Client: The target is a GyrI-like small molecule binding domain-containing protein from Actinoplanes, with this sequence: MEWLVMDEPRQDDDVAAVCIGGNSEAEVFNRAAQWIAKNDGSVEIQALHWQRVSRQPYPGRPVFEMHIYFEPQ

The starting binder is a nanobody: QVQLQESGGGLVQAGGSLRLSCAASERTYGIATMGWFRQAPGREREFLAQIYWSDGGTYYAESVKDRTTISRDNAKNTVYLEMNNLNADDTGIYFCAAEVLNPRDPGELETYWGQGTQVTVSS

Modelled complex:
């Protein structure tokens, strides 16, 4: 018998995300490593997304980013 | 959906300081950054400062960095802006903004804006 998942809470909402930004690749990778070290054992990382925005959307906005997708434990 | 509520605007004397607050709604998952912008009548919206929610890293517009501080209170989902040594050019509507990650659309940031709070600097 297949369960009909009506009124079941939050199955697709278990994934969270954080963004680490910076003015250089080295800054972003270092800060990401620090974030991961502090959360080791508390999160299960599912994906990393790296991007460099080719055009700064406004002055002062860092253009290097790592997005970390994870499940909280 | 993130809802943002600014407070702390009003009339300030030249040479004085402002302190603004912006509280994010209780259901704020995936906040990447919060920040502050301002807009004078007839001018483009100007970036002032932002803070990364992950670790508190801060970035400032060069024009204001010497007199501006952004900070946060994670427990209250609240970001603050303090700006000192105000002058007439600082008059405008100050907006809180949040950039939010959506796990269902990796790499995309969606920007949410508060309603704005008026700051008027008088001499």
């Amino acid at each position: 018998m297949e369960w009909l998942v009506m009124d079941e809470p939050r199955q697709d909402d278990d994934v969270a995300a954080v963004c680490i930004g910076g003015n250089s690749e080295a800054e972003v990778f270092n800060r990401a490593a620090q974030w991961i070290a502090k959360n080791d054992g508390s999160v299960e990382i599912q994906a990393l997304h790296w991007q460099r925005v080719s055009r700064q959307p406004y002055p002062g906005r860092p253009v290097f980013e790592m997005h970390i997708y994870f499940e909280p434990q | 959906q993130v809802q943002l509520q600014e407070s702390g605007g009003g009339l300030v004397q030249a040479g004085g300081s402002l302190r603004l607050s912006c509280a994010a709604s209780e259901r704020t998952y995936g906040i990447a950054t919060m920040g502050w912008f301002r807009q004078a009548p007839g001018r483009e919206r100007e970036f002032l400062a932002q803070i990364y929610w992950s670790d508190g890293g801060t970035y400032y517009a060069e024009s204001v960095k010497d007199r501006t501080t952004i900070s946060r209170d994670n427990a209250k989902n609240t970001v603050y802006l303090e700006m000192n040594n105000l002058n007439a050019d600082d008059t405008g509507i100050y907006f809180c903004a949040a950039e939010v990650l959506n796990p269902r659309d990796p790499g995309e940031l969606e920007t949410y804006w508060g309603q704005g709070t008026q700051v008027t600097v008088s001499s």

How does it sit?

Consultant: Every structure and binding outcome here is a computational prediction, not a measurement. Numbering runs sequentially along each chain, without an antibody scheme, and residues are the binder's unless I assign them to the target.

In CDR2, Y52 lies against target C19, G21 and P62 and hydrogen-bonds to target R61. S54 bonds to the target's C19 backbone, while D55 and Y59 engage R31 on a target helix. In CDR3, E99 pairs with target R61, and L101, P106 and L109 cover the target's strands. Framework residues F37 and F47 meet target Y58.

Client: What does N102D do in CDR3?

Consultant: Predicted binding is about the same. The asparagine only grazes target Y69, and the aspartate finds no steady partner for its charge. The starting sequence remains the working design.

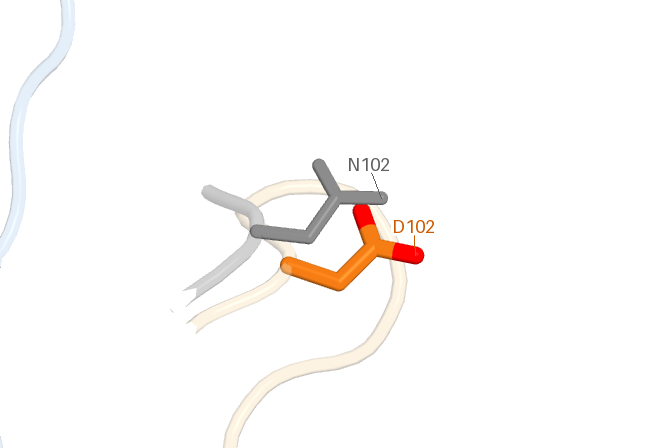
N102D is shown with the old side chain gray and the new one orange; target residues, blue in close-ups, are too distant to appear. Throughout, dashed lines are the polar contacts of just the one model drawn; the discussion ignores those that don't recur across predictions.

Client: What about G30T with Y52F?

Consultant: The pair comes out level and is not kept. T30 in CDR1 rests on target A17, which glycine hardly reaches. F52 loses the hydrogen bond to target R61 but still covers target C19, G21 and P62, suggesting that the ring matters more than its hydroxyl.

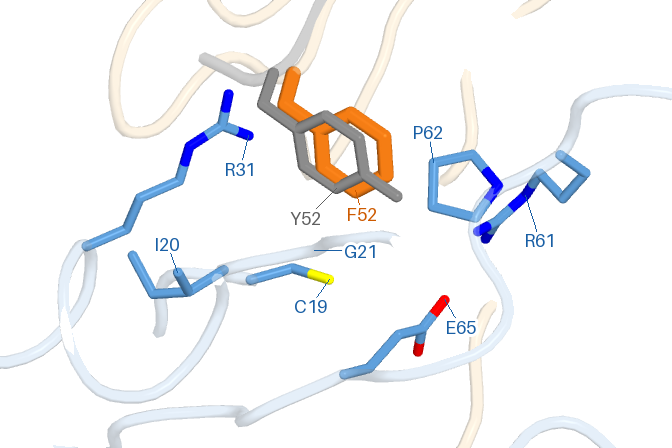
Y52F is shown with target C19, G21, R61 and P62.

Client: And G30I with R104K?

Consultant: The prediction hardly moves, so neither is carried forward. I30 leans on target A17, and S54 gains contact with target V18. In CDR3, lysine gives up the arginine's faint touch on target D12. Extra bulk at position 30 seems to buy little.

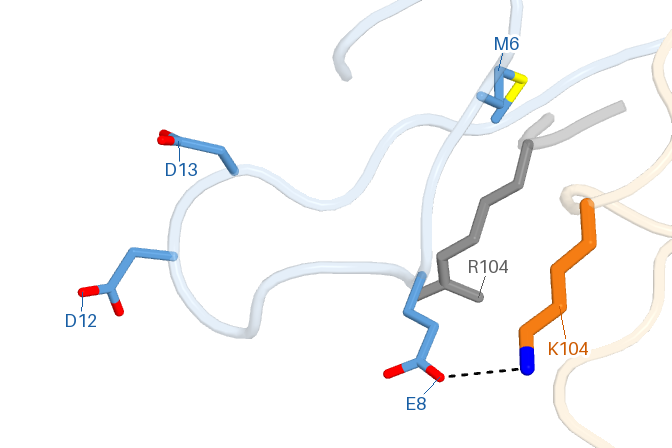
R104K is shown with target M6, E8, D12 and D13.

Client: How does Y52F fare with S54R?

Consultant: Together they are predicted to weaken binding. F52 again keeps its packing, while R54 trades serine's bond to the target's C19 backbone for contact with target V18. The pose shifts, and Y59 loses its bond to target R31. Since Y52F is tolerated in its earlier pairing, I suspect the long arginine.

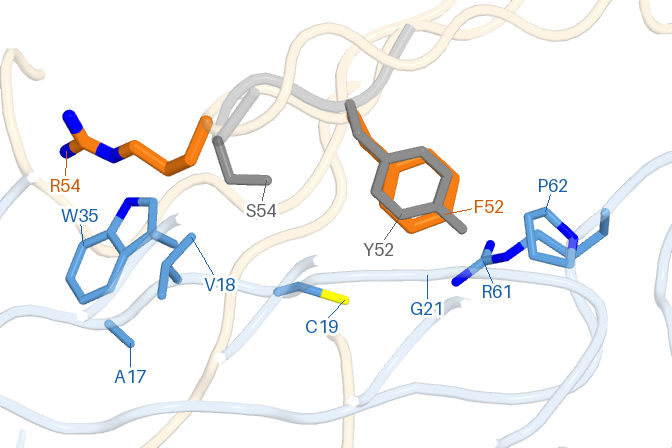
Y52F and S54R are shown with target V18, C19, W35, R61 and P62.

Client: What happens with Y52H and G107Y?

Consultant: The modelled interface deteriorates sharply. Beforehand, Y52 covers the patch around target G21, and the backbone of G107 in CDR3 bonds to target Y69. Afterwards the binder cannot be placed reliably, so there are no new contacts to show which change is responsible.

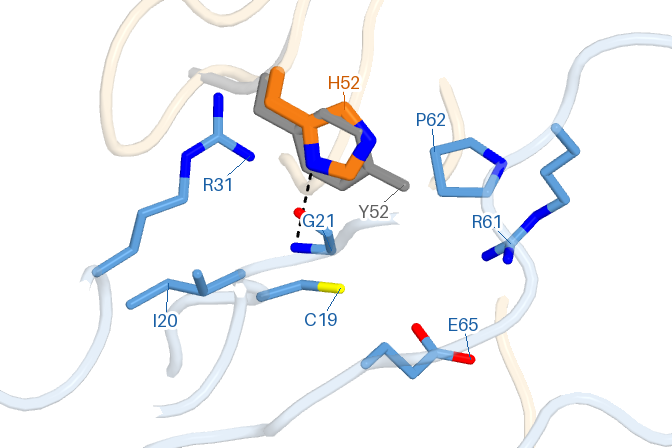
Y52H is shown with target C19, G21, R61 and P62.

Client: And D55S alone?

Consultant: Predicted binding is weaker, so D55 stays. Aspartate forms a salt bridge with target R31, whereas the neutral serine holds no lasting contact. Neighbouring S54 also loses its bond to the target's C19 backbone, so the cost may extend along the CDR2 loop.

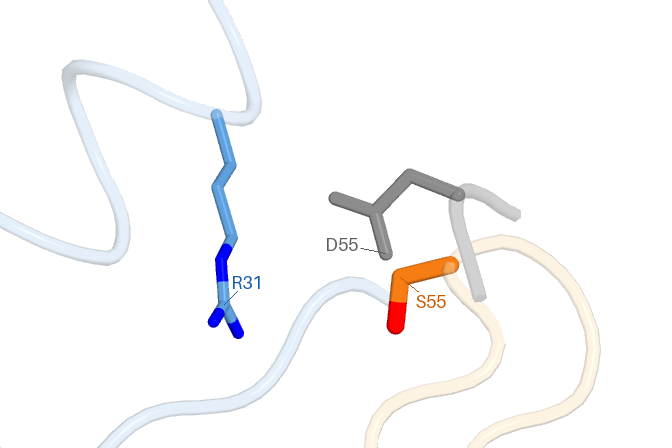
D55S is shown with target R31.

Client: What comes of G57N with P106I?

Consultant: This step comes out ahead in the prediction, and both changes enter the working design. N57 in CDR2 settles against target R31, which glycine only skims, although D55 loses its salt bridge there. I106 keeps proline's contact with target Y69 and adds target H49. A branched hydrophobic side chain plausibly suits those two rings, but either change could carry the gain.

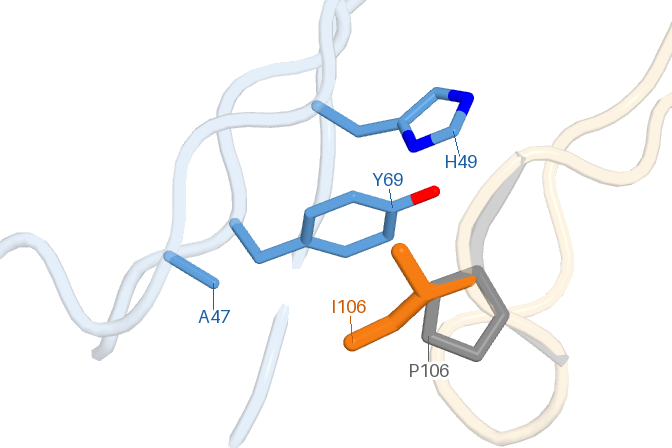
P106I is shown with target A47, H49 and Y69.

Client: What does L109E do?

Consultant: It is predicted to strengthen binding and joins the working design. By now the leucine only brushes target R61, E65 and H67. Glutamate forms a salt bridge with target R55, which appears to outweigh the like charge of nearby target E65. Elsewhere, F47 and Q50 engage target R61, Q50 lets go of target Y58, and Y52 bonds to target E65.

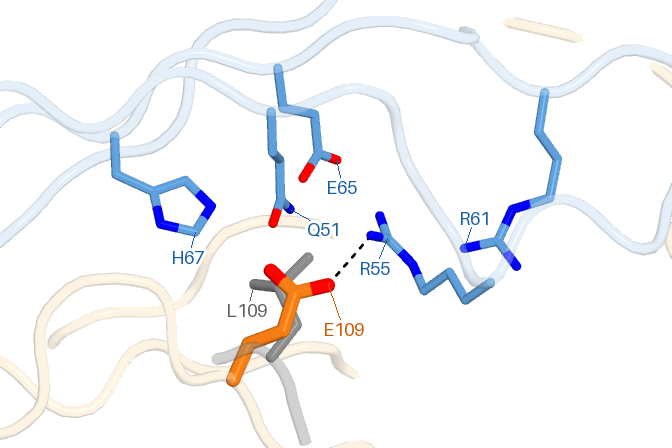
L109E is shown with target Q51, R55, R61, E65 and H67.

Client: How about D55S with E99D?

Consultant: That pair falls behind in the prediction. E99 bridges both target R55 and R61, but the shorter aspartate reaches only the latter, which also slips away from F47 and Q50. S55 loses what are now marginal contacts. Reach probably matters at position 99, though D55S has already proved costly alone in the model.

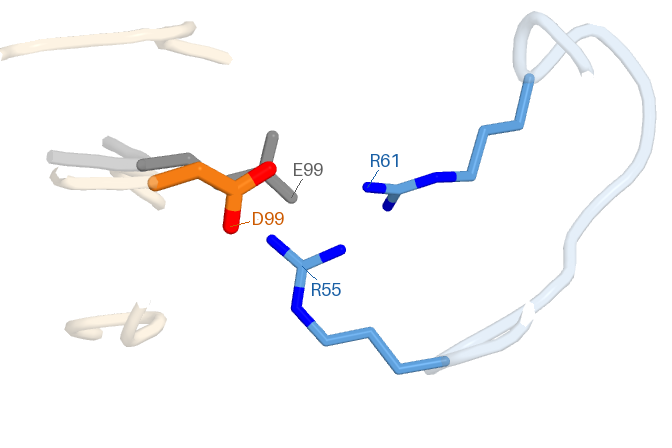
E99D is shown with target R55 and R61.

Client: And D105T in CDR3?

Consultant: Predicted binding is essentially unchanged, and D105 stays. Either side chain merely skirts target Y69. I106 gains target A47 while a few contacts elsewhere lapse, which fits a peripheral role for position 105.

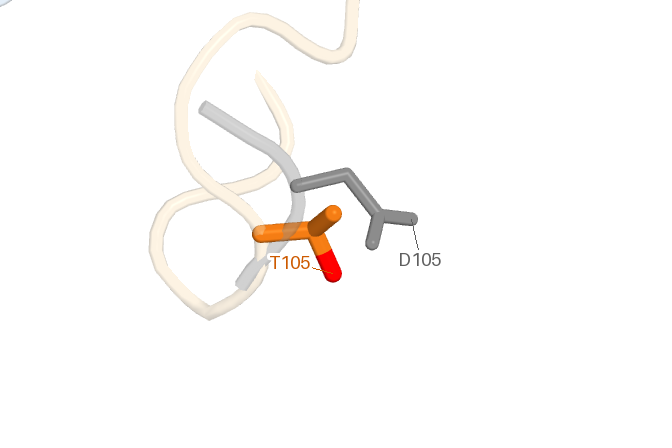
D105T is shown with the old binder laid onto the new pose and no target residue near enough to draw.

Client: What about Y59R with D105E?

Consultant: The modelled interface deteriorates. R59 stays against target P62 but replaces tyrosine's hydrogen bond to target R31 with one to the target's G60 backbone. The pose moves, and F47 and Q50 lose target R61. E105 remains peripheral, so the likelier cause is a positive charge placed near the target's arginines.

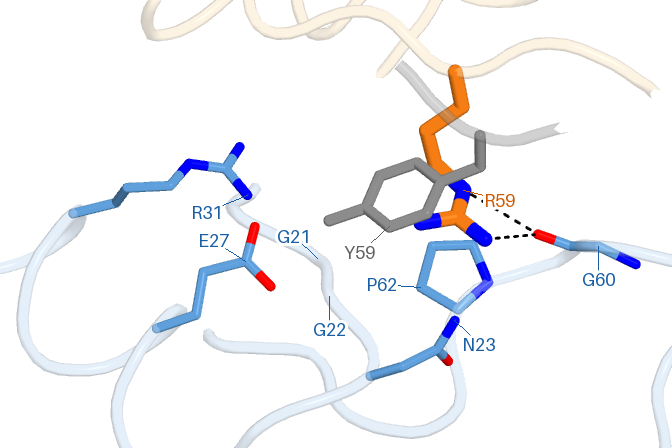
Y59R is shown with target E27, R31, G60 and P62.

Client: How do S54W and G107N fare?

Consultant: They come out about even and are set aside. W54 rests on target V18 instead of bonding to target C19, and N107 loses glycine's backbone bond to target Y69. The binder repositions, with Q50 bonding to target Y58 and Y52 to target R61, which may compensate.

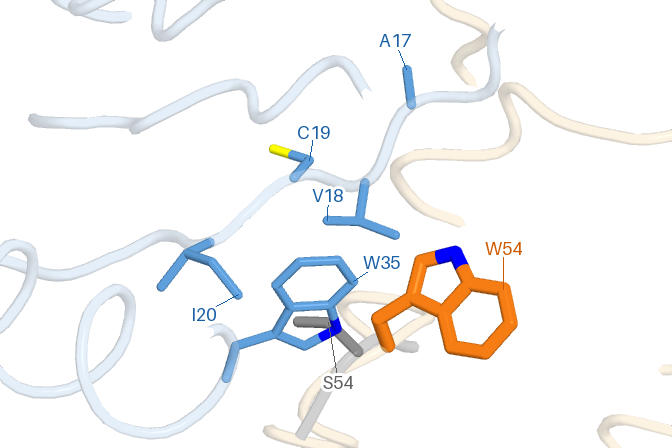
S54W is shown with target V18, C19, I20 and W35.

Client: And S54F with E108Q?

Consultant: Here predicted binding is weaker. F54 exchanges the bond to target C19 for hydrophobic contact with target V18, I20 and W35. Meanwhile L101 loses target V18, and Y59 its bond to target R31. Position 108 in CDR3 scarcely meets target Y69 either way. The new ring may disturb its neighbours, though the lost charge could also count.

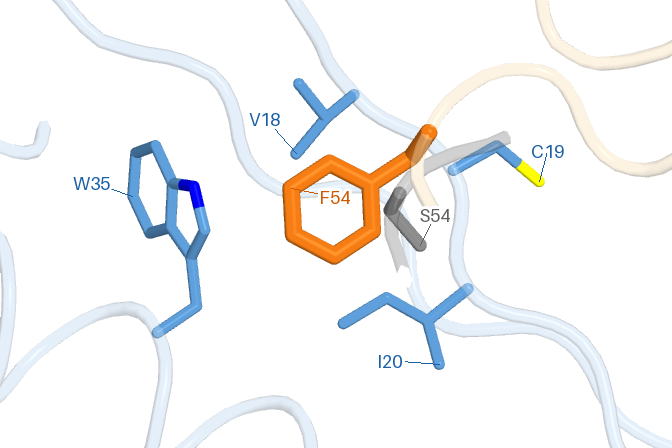
S54F is shown with target V18, C19, I20 and W35.

Client: What does Y52H do by itself?

Consultant: It is predicted to weaken binding greatly. Tyrosine spans target C19, I20, G21 and P62 and hydrogen-bonds to target E65. Histidine retains only target P62, and the pose shifts. The smaller, more polar ring apparently cannot fill this largely nonpolar patch.

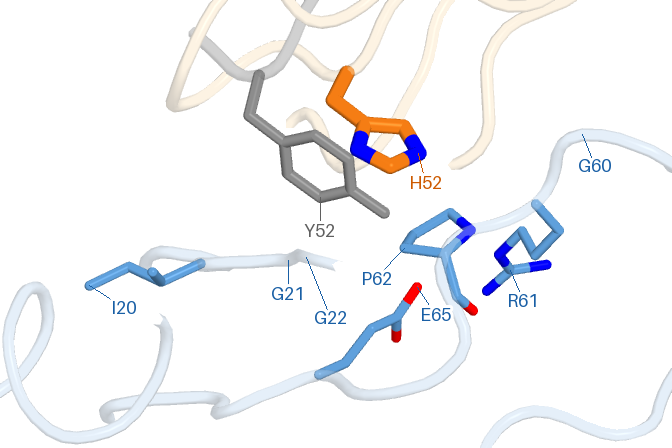
Y52H is shown with target I20, G21, P62 and E65.

Client: What about Y59Q with I106L?

Consultant: The modelled interface is about as good as before, and the working design stands. Q59 keeps target P62 but loses the bond to target R31, which D55 picks up as a salt bridge. L106 holds target Y69 and swaps target H49 for A47, so a similar hydrophobic side chain seems acceptable there.

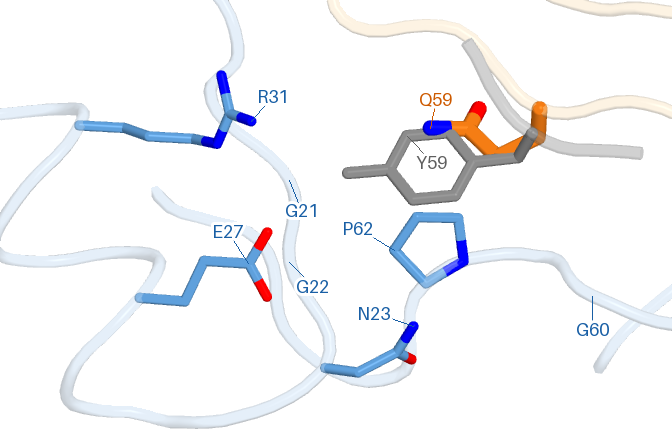
Y59Q is shown with target G21, E27, R31 and P62.

Client: And N57A with P103L?

Consultant: The prediction stays level, so the pair is not adopted. Alanine mostly withdraws from target R31, and the D55 salt bridge to it returns. In CDR3, proline covers target V15 and A16, while leucine covers target A16 and A17. Both look like exchanges of one contact for another.

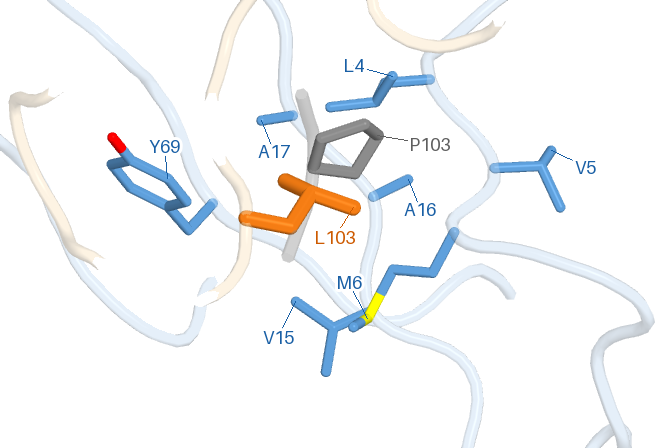
P103L is shown with target V15, A16, A17 and Y69.

Client: What if N57A comes with I31L?

Consultant: The modelled interface improves, and the working design takes both. A57 again eases off target R31 as D55 pairs with it, and Y59 bonds to target E27. In CDR1, I31 has no stable contact and L31 only grazes target A17, but nearby Y29 gains a backbone-to-backbone hydrogen bond with that residue. Leucine may help by repositioning the loop, although no step tests it alone.

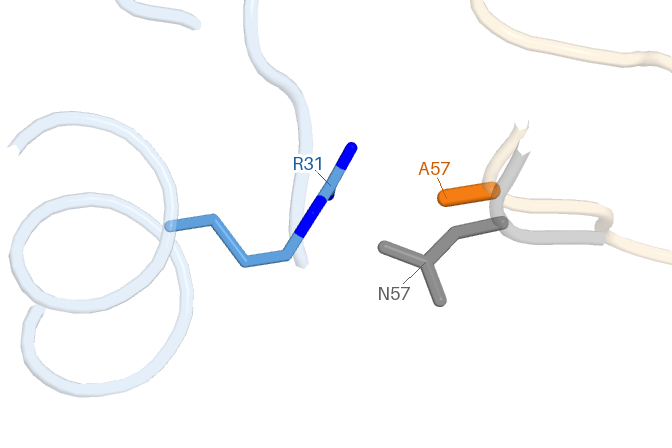
N57A is shown with target R31.

Client: How does Y52H do in this setting?

Consultant: It comes out far behind in the prediction. Histidine keeps target C19, I20 and G21, even bonding to the glycine's backbone, but loses tyrosine's contact with target P62 and its bond to target E65. These modest differences don't fully explain so large a drop.

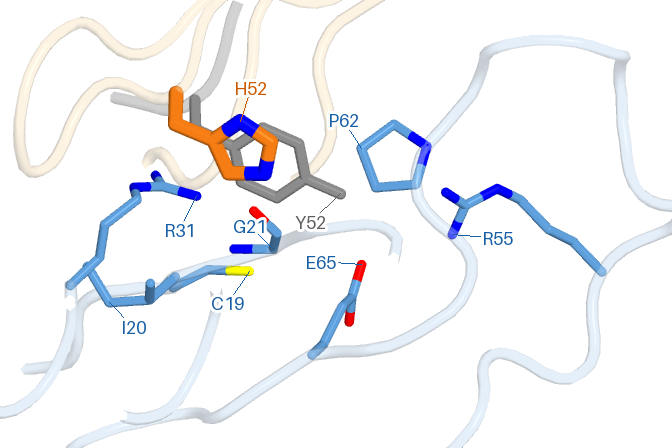
Y52H is shown with target C19, I20, G21, P62 and E65.

Client: And G30L with G107T?

Consultant: Predicted binding is much weaker. L30 covers target A16 and A17, where glycine makes little contact, while P103 loses both and L101 loses target V18. T107 meets target H49 but lacks the backbone bond to target Y69. Leucine may crowd CDR3, or threonine may distort it. Other replacements at both positions are tolerated, so the cause is uncertain.

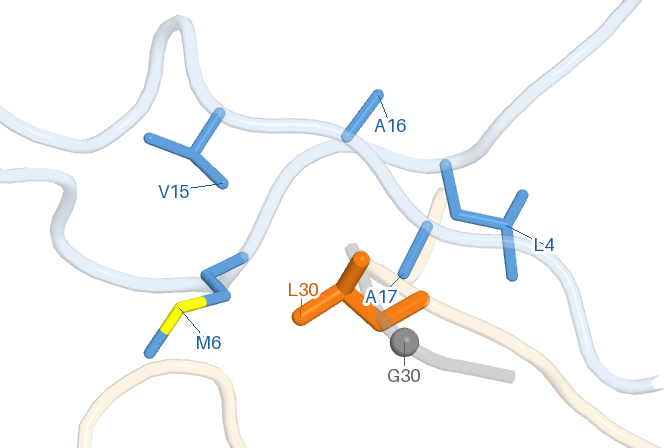
G30L is shown with target L4, M6, V15, A16 and A17.

Client: Which design is best overall?

Consultant: The one carrying I31L, G57A, P106I and L109E, with position 57 reached by way of asparagine. Its predicted binding is far stronger than at the start, and its interface is modelled with confidence. Its sequence is: QVQLQESGGGLVQAGGSLRLSCAASERTYGLATMGWFRQAPGREREFLAQIYWSDGATYYAESVKDRTTISRDNAKNTVYLEMNNLNADDTGIYFCAAEVLNPRDIGEEETYWGQGTQVTVSS

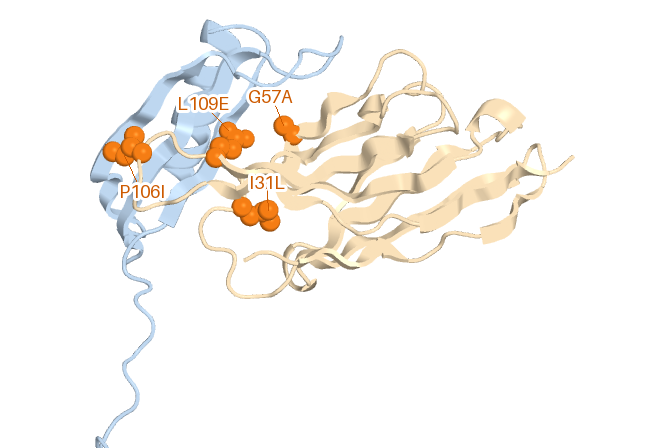
The whole final complex is shown with the target pale blue, the binder pale orange and the side chains that differ from the start as orange spheres.

Client: So what does this target want from a binder?

Consultant: The predictions most clearly favor a large aromatic ring at position 52, over target C19 to G21 and P62. Around target R31 they favor aspartate at 55 and tyrosine at 59, with alanine at 57 apparently leaving room for the salt bridge. Serine at 54 bonds to the target backbone, and no design with a bulkier residue there comes out ahead.

In CDR3 they favor glutamates at 99 and 109, near target R55 and R61. E99 bridges both arginines, while E109 ends up hydrogen-bonded to target Q51. Hydrophobic side chains suit 101 and 103 along target V15 to V18, and 106 against target H49 and Y69. Framework aromatics F37 and F47 hold target Y58, and the Y29 backbone pairs with target A17.

Avoid histidine at 52 above all, and serine at 55. On the less certain evidence of paired changes, the predictions also disfavor arginine at 59, arginine or phenylalanine at 54, a shorter acid at 99, leucine at 30, and threonine or tyrosine in place of G107.